The starting design is a 65-residue minibinder that lays one strand and one helix against its target, 3-deoxy-manno-octulosonate cytidylyltransferase from Burkholderiales. Every structure and binding effect here is computed rather than measured.

Target sequence: MSFTVIIPARLASTRLPNKPLADLGGKPMIVRVAERAMQSGAAQVIVATDHADIFAACVQHKVAVQMTRADHPSGTDRIAEVAALIGLPDEAVVVNVQGDEPLIDPSLIAATATLISRDVPMATAAHAISEIEEVFNPNVVKVVLDKSGRALYFSRATIPWHRDGFAVSKDAIPAGYAPLRHIGLYAYRNAFLQEYPQLSVSPLEQLEALEQLRVLWHGVPIAVHVTPHAPVTGVDTPEDLQRVRQFFAQ

Starting binder: GKKDFSTQVIIKGDNDEEIDELAKLLRDFYYENPEPTEEDYAELQKEYLRIFGGSKSFELKITER

The predicted pose of the binder on its target:
Amino acid sequence: MSFTVIIPARLASTRLPNKPLADLGGKPMIVRVAERAMQSGAAQVIVATDHADIFAACVQHKVAVQMTRADHPSGTDRIAEVAALIGLPDEAVVVNVQGDEPLIDPSLIAATATLISRDVPMATAAHAISEIEEVFNPNVVKVVLDKSGRALYFSRATIPWHRDGFAVSKDAIPAGYAPLRHIGLYAYRNAFLQEYPQLSVSPLEQLEALEQLRVLWHGVPIAVHVTPHAPVTGVDTPEDLQRVRQFFAQ
Amino acid sequence: GKKDFSTQVIIKGDNDEEIDELAKLLRDFYYENPEPTEEDYAELQKEYLRIFGGSKSFELKITER
Repeated sequence: MSFTVIIPARLASTRLPNKPLADLGGKPMIVRVAERAMQSGAAQVIVATDHADIFAACVQHKVAVQMTRADHPSGTDRIAEVAALIGLPDEAVVVNVQGDEPLIDPSLIAATATLISRDVPMATAAHAISEIEEVFNPNVVKVVLDKSGRALYFSRATIPWHRDGFAVSKDAIPAGYAPLRHIGLYAYRNAFLQEYPQLSVSPLEQLEALEQLRVLWHGVPIAVHVTPHAPVTGVDTPEDLQRVRQFFAQ
Repeated sequence: GKKDFSTQVIIKGDNDEEIDELAKLLRDFYYENPEPTEEDYAELQKEYLRIFGGSKSFELKITER
């Protein structure tokens, strides 16, 4: 199956000024993400940006890049614009790789893309939670699946609730309990991606602050790839940047 | 109505001097024209062809959206 990776990148960041341009071993972070995505077997990788400096940096480092409108409400709308402008057909698979994931696993990209079909227009990923603190942490997004691996719900709440285990103790993960942590990586069938901007905002996504709930609220299935390995954390804080720079011999 | 455009660059080769020159042209274009008009994009296309018309290192596409 052929797929296209689109990497949205904007310069604005409240925690890290100029984050997509932060140096990682002599190359901007956005370039490192694109190079990592190229290892996934994607048919093409393209950066989607609204900023001249990011656009020029991609050109200078030989990364395909598309200037987009500045006024997109989300990264999903931005990648929909790019998929249309580059002329992708309805059946094409598009993967949204975040511009702050310079150490993303290329095999995770490919595995998530393979879940897309005519019947399953959207896919994401998850991994098992190994630390009980994450199970109760509202900053960790949990996902529960049906028997075919499609999402039943995403929540910041503890789901599923282990009634008997948590009645005894909340200090350890009960035996036979395998809670899943959502990974913010998404694949789409392009036809659905083009419809996405027209989907009305849902009450559920506003309560949870989880955009993917819009899709479930409209009755559209989301398949979930479960990976055995927790992904390397992306870059959001100066501490994250320092940690990641060590991988690139900074 | 008012037309709007988008710019894409695809890299085909590894001529660093031409690539650096292209990056500068495009950065300067958007800095000089924060809300580019149809005439601004037409001028960009003409300047691109004048400087890079024979190049095999990259492709510039300006597309109405």

The binder's first strand pairs with the target strand running from Val65 to Met67. Its helix covers the target's hydrophobic Phe55 and Val59. Around that patch, binder Asp16, Arg27 and Arg65 form salt bridges with target Lys62, Asp53 and Glu81, respectively. Each step mutates the running best, initially this design, and only improvements carry forward.

## Step 1: L26Y

Problem: Is L26Y harmful or helpful?

Solution: Very harmful, the prediction says. Leu26, on the binder's helix, rests against target Phe55. Tyrosine keeps that contact, but binder Thr7 loses its own with Phe55, suggesting that the bigger side chain crowds its neighbours.

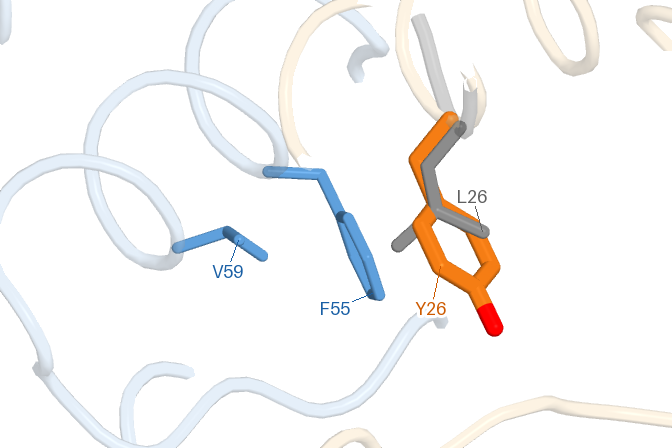
L26Y beside target Phe55 and Val59, with the old side chain gray, the new one orange and target residues blue. Throughout, dashed lines are the polar contacts of just the one model drawn; the text goes by what most predictions agree on, which may be fewer bonds.

## Step 2: T7Y and A23I

Problem: Do T7Y and A23I strengthen the binder's hold on the target?

Solution: No, predicted binding gets much weaker. On the binder's strand, Tyr7 keeps the backbone hydrogen bonds and adds packing against target Met67. On its helix, Ile23 loses target Ala56, while Ile19 and Leu22 also shed contacts. Extra bulk may displace the helix, but either mutation could be responsible.

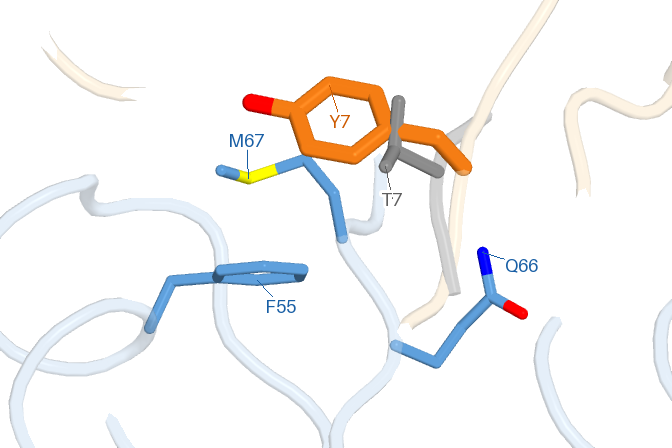
T7Y with target Phe55, Gln66 and Met67.

## Step 3: L26F

Problem: Will L26F let the binder engage the target more strongly?

Solution: No, less strongly, as modelled. Phenylalanine still meets target Phe55, but binder Ser6, Thr7 and Gln8 each lose a contact. Both aromatic replacements fare worse than leucine, so ring bulk looks like a problem even without tyrosine's hydroxyl.

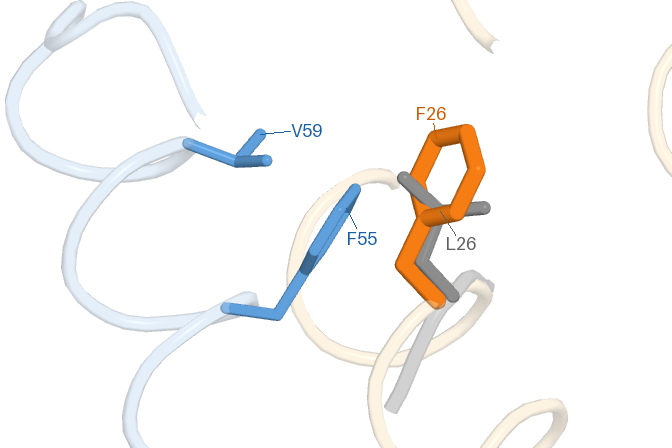
L26F with target Phe55 and Val59.

## Step 4: L22E

Problem: What's L22E likely to do to binding?

Solution: Diminish it, by prediction. Leu22 on the binder's helix covers target Val59, whereas glutamate finds no lasting partner. A few contacts form elsewhere, but a charge is probably a poor substitute beside a hydrophobic valine.

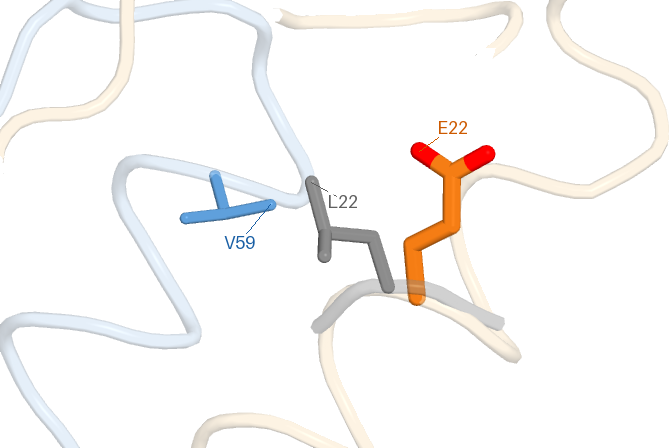
L22E with target Val59.

## Step 5: T7W

Problem: Does T7W hurt or help?

Solution: It hurts predicted binding badly. Tryptophan only grazes target Phe55 and Gln66, and the backbone hydrogen bonds from binder positions 7 and 9 disappear. The double ring seems too large to let the strands pair.

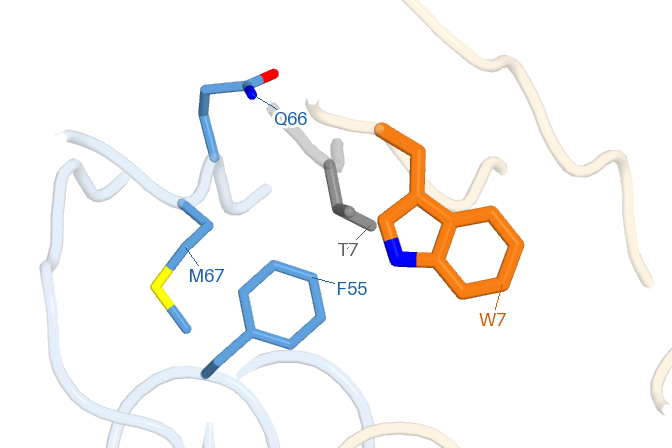
T7W with target Phe55, Gln66 and Met67.

## Step 6: D4E and L22H

Problem: Do D4E and L22H tighten the binder's grip?

Solution: No, computed binding is far weaker. Binder position 4 has no stable target contact with either side chain, while His22 only brushes the target Val59 that leucine covered. Lost hydrophobic packing is a plausible cause, though the two mutations aren't tested separately.

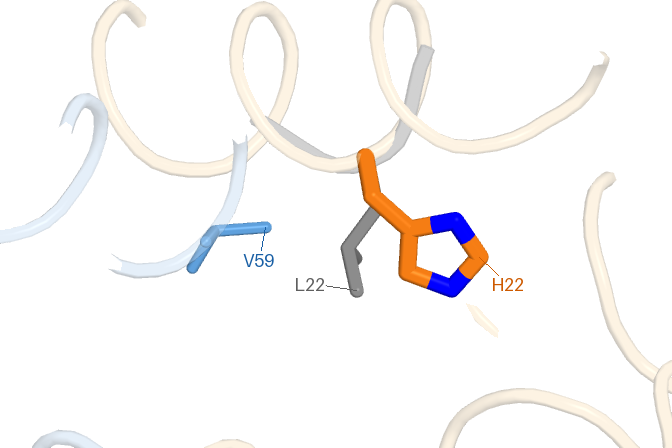
L22H with target Val59.

## Step 7: T7V and A23L

Problem: Will T7V and A23L make the binder engage more strongly?

Solution: No, it is expected to engage far less strongly. Binder Thr7 originally touches target Phe55, and binder Ala23 nestles against target Ala56, Val59 and Gln60. The mutant can't be placed reliably, so there are no new contacts to explain the drop.

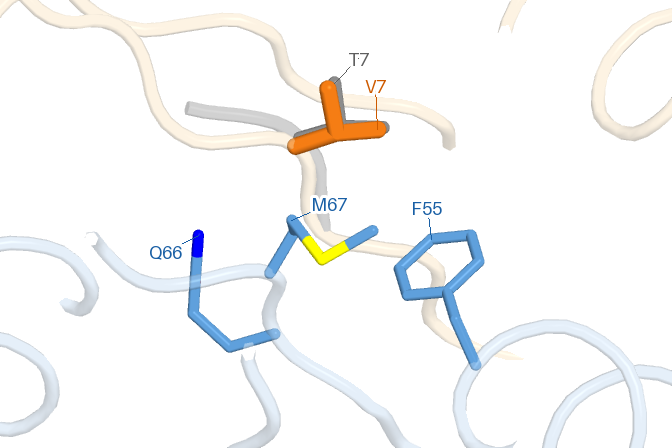
T7V with target Phe55, Gln66 and Met67.

## Step 8: R27F

Problem: How is R27F likely to affect binding?

Solution: It is predicted to diminish it. Phenylalanine on the binder's helix lies against target Ala52, Asp53 and Ala56, but cannot replace arginine's salt bridge to Asp53. Binder Tyr31 also loses its hydrogen bond to that aspartate, which seems to prefer polar partners.

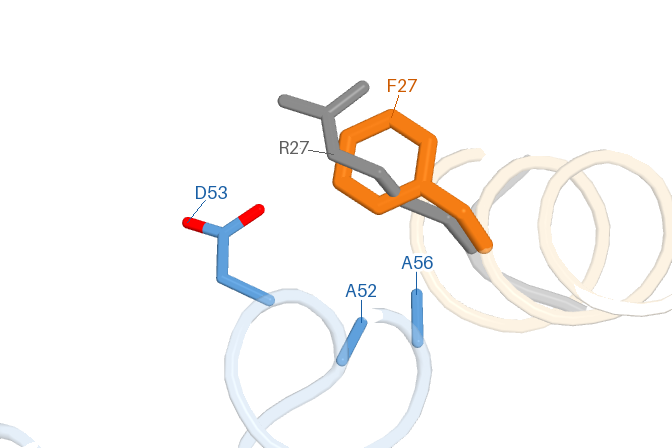
R27F with target Ala52, Asp53 and Ala56.

## Step 9: G13K and D14A

Problem: Are G13K and D14A harmful or helpful?

Solution: Harmful, going by the prediction. These binder loop positions have little contact with the target before or after, but binder Asp16 loses its salt bridge to target Lys62. Adding a positive charge and removing a negative one may make the loop less welcoming to that lysine.

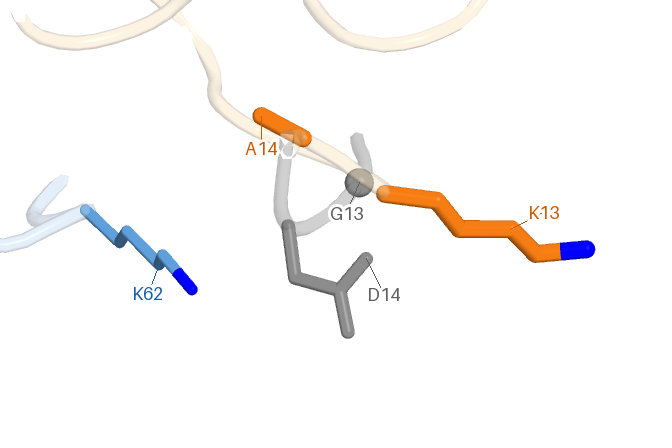
G13K and D14A with target Lys62.

## Step 10: T7I

Problem: Does T7I strengthen the binder's hold?

Solution: Yes, it strengthens predicted binding. Like threonine, isoleucine is branched near the backbone and suits a strand, but it offers target Phe55 a more hydrophobic surface. That may outweigh the hydrogen bonds that drop away at binder positions 6 and 7. T7I joins the running best.

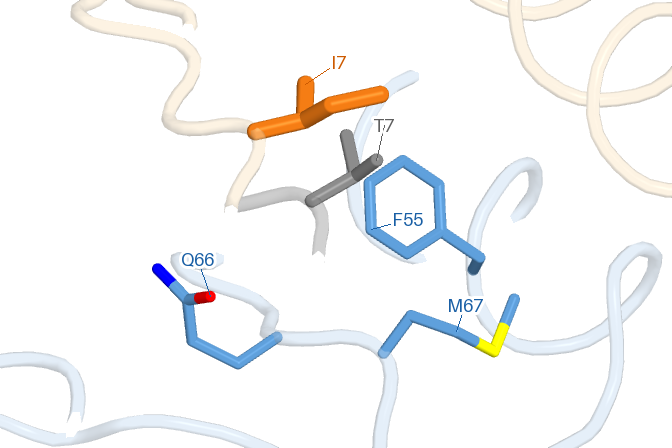
T7I with target Phe55, Gln66 and Met67.

## Step 11: I7Y and R65W

Problem: Will I7Y and R65W let the binder engage more strongly?

Solution: No, far less strongly in the prediction. Binder Tyr7 still touches target Phe55 and makes a backbone hydrogen bond to target Gln66. At the binder's tail, Trp65 trades the salt bridge with target Glu81 for packing. Neither mutation is isolated, though both designs carrying Tyr7 fare poorly.

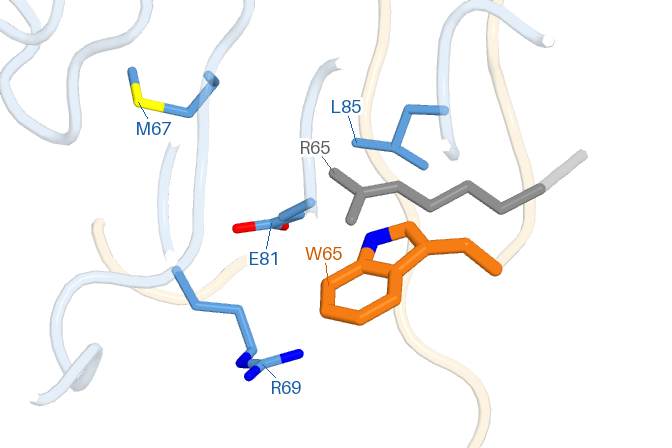
R65W with target Met67, Arg69, Glu81 and Leu85.

## Step 12: I11P

Problem: What's I11P likely to do to binding?

Solution: Enhance it, according to the model. Binder Ile11 touches only target Lys62, while proline also reaches target Val63 and Ala64. Hydrogen bonds return at binder positions 6 and 7. Proline often disrupts strands, but here its compact ring seems to fit the target's loop. I11P carries forward.

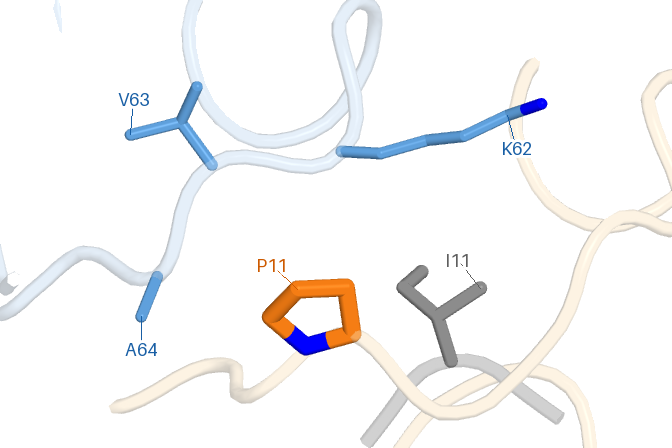
I11P with target Lys62, Val63 and Ala64.

## Step 13: S6I and Q8H

Problem: Do S6I and Q8H harm or help?

Solution: They harm computed binding. On the binder's strand, Ser6 and Gln8 both hydrogen-bond to target Gln66, and Ser6 also bonds to the backbone of target Met67. The replacements lose all these bonds, and binder Ile7 loses its backbone pairing. The polar links may help hold the strands together.

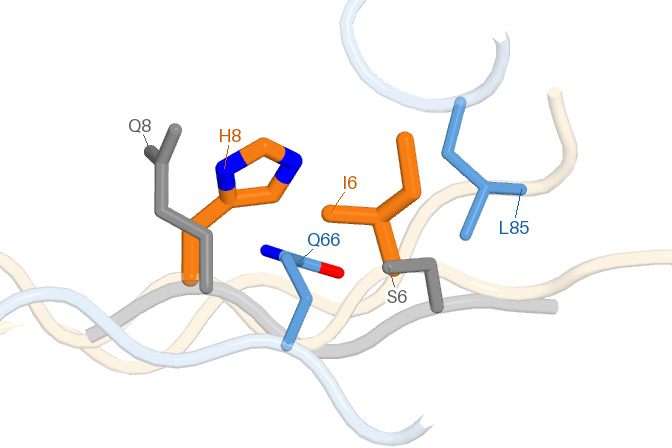
S6I and Q8H with target Gln66 and Leu85, the old binder laid onto the new pose.

## Step 14: Q8G and I19Y

Problem: Do Q8G and I19Y give the binder a firmer hold?

Solution: Yes, modelled binding strengthens. Glycine gives up most of binder Gln8's contacts, while binder Tyr19 lies against target Val59 and Lys62 instead of Gln60 and Lys62. Binder Asp14 gains a backbone hydrogen bond with that lysine. The ring may cover this edge better, but credit belongs to the pair, and both carry forward.

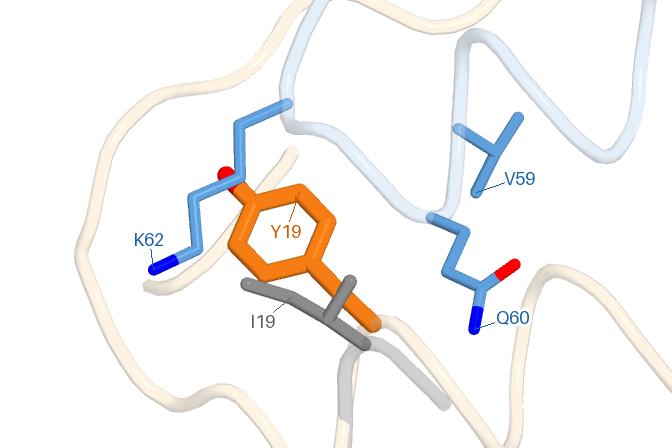
I19Y with target Val59, Gln60 and Lys62.

## Step 15: I7V

Problem: Will I7V let the binder engage more strongly?

Solution: No, about as strongly, by prediction. Valine preserves the packing against target Phe55 and both backbone hydrogen bonds. This hints that A23L was the trouble in step 7, although the surrounding design has changed. The running best keeps Ile7.

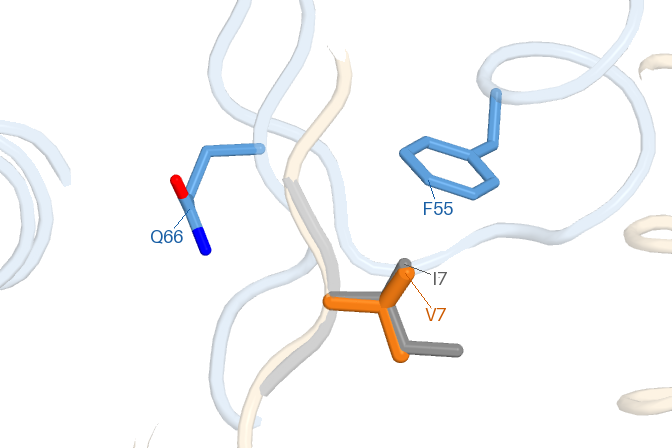
I7V with target Phe55 and Gln66.

## Step 16: R65W

Problem: What's R65W alone likely to do?

Solution: Likely nothing, as computed binding is about level. Tryptophan spreads over target Thr68, Arg69, Glu81 and Leu85, and binder Asp4 gains a salt bridge to target Arg69, perhaps offsetting the one lost with Glu81. That casts suspicion on I7Y in step 11. The binder keeps Arg65.

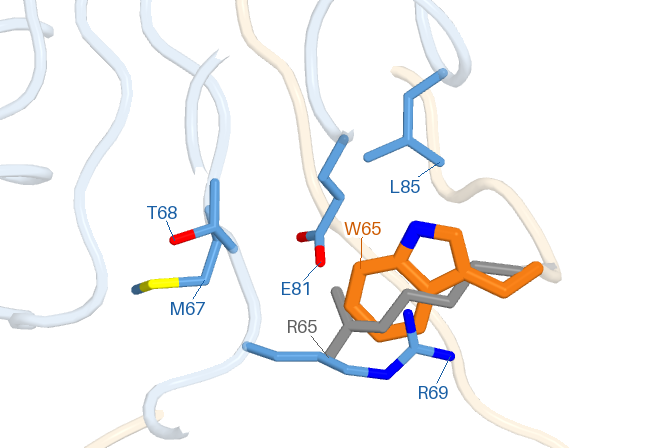
R65W with target Met67, Thr68, Arg69, Glu81 and Leu85.

## Step 17: L22K

Problem: Is L22K harmful or helpful?

Solution: Very harmful to predicted binding. Lysine hardly reaches target Val59, and binder Ser6 and Asp14 each lose a contact. With glutamate also faring poorly here, the issue is probably the loss of leucine's hydrophobic surface, whichever charge replaces it.

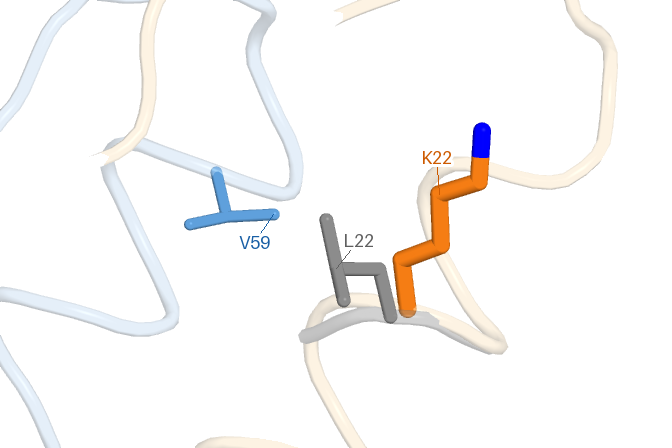
L22K with target Val59.

## Step 18: P11D

Problem: Does P11D strengthen the binder's hold?

Solution: No, binding is expected to get much weaker. Aspartate touches target Lys62 without forming a salt bridge and loses target Val63 and Ala64. Binder Tyr19 also slips off target Val59. Fitting this loop seems to matter more than matching its charge.

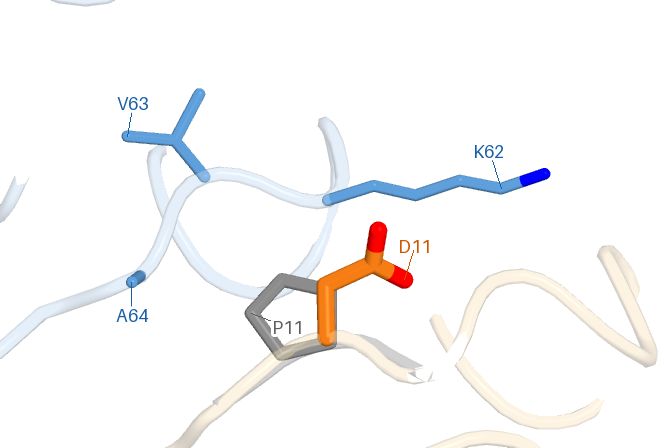
P11D with target Lys62, Val63 and Ala64.

## What the target wants

The overall best is the design from step 14, carrying T7I, Q8G, I11P and I19Y. It is predicted to bind far better than the start, with a confidently modelled interface.

Final binder: GKKDFSIGVIPKGDNDEEYDELAKLLRDFYYENPEPTEEDYAELQKEYLRIFGGSKSFELKITER

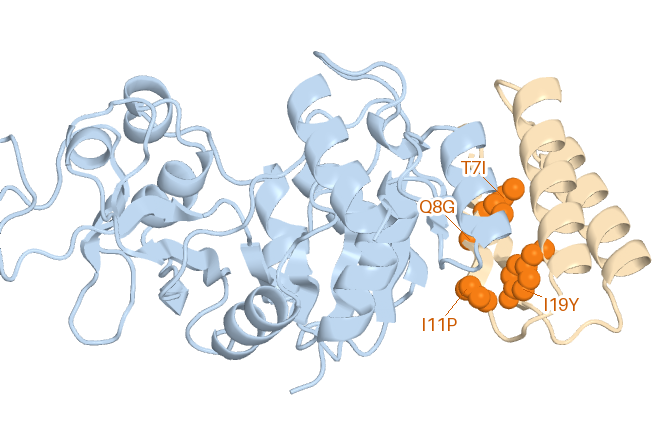
The final complex, with the target pale blue, the binder pale orange and side chains changed from the start as orange spheres.

The predictions favor a binder strand paired with the target's Val65 to Met67, next to closely fitted hydrophobic cover for target Phe55 and Val59. On the binder, that means isoleucine or valine at position 7, together with Val9, Leu22, Leu26 and probably a small Ala23. Binder Pro11 suits the target's loop, and Tyr19 is favored in combination with Gly8.

Around that core, they favor polar partners: binder Ser6 for target Gln66, binder Asp16 for target Lys62, and binder Arg27 and Tyr31 for target Asp53. Binder position 65 accepts arginine or tryptophan. The changes to avoid in the binder, by these predictions, are aromatic rings at 7, 26 or 27, charged or polar residues at 22, aspartate at 11, and a more positive loop near target Lys62.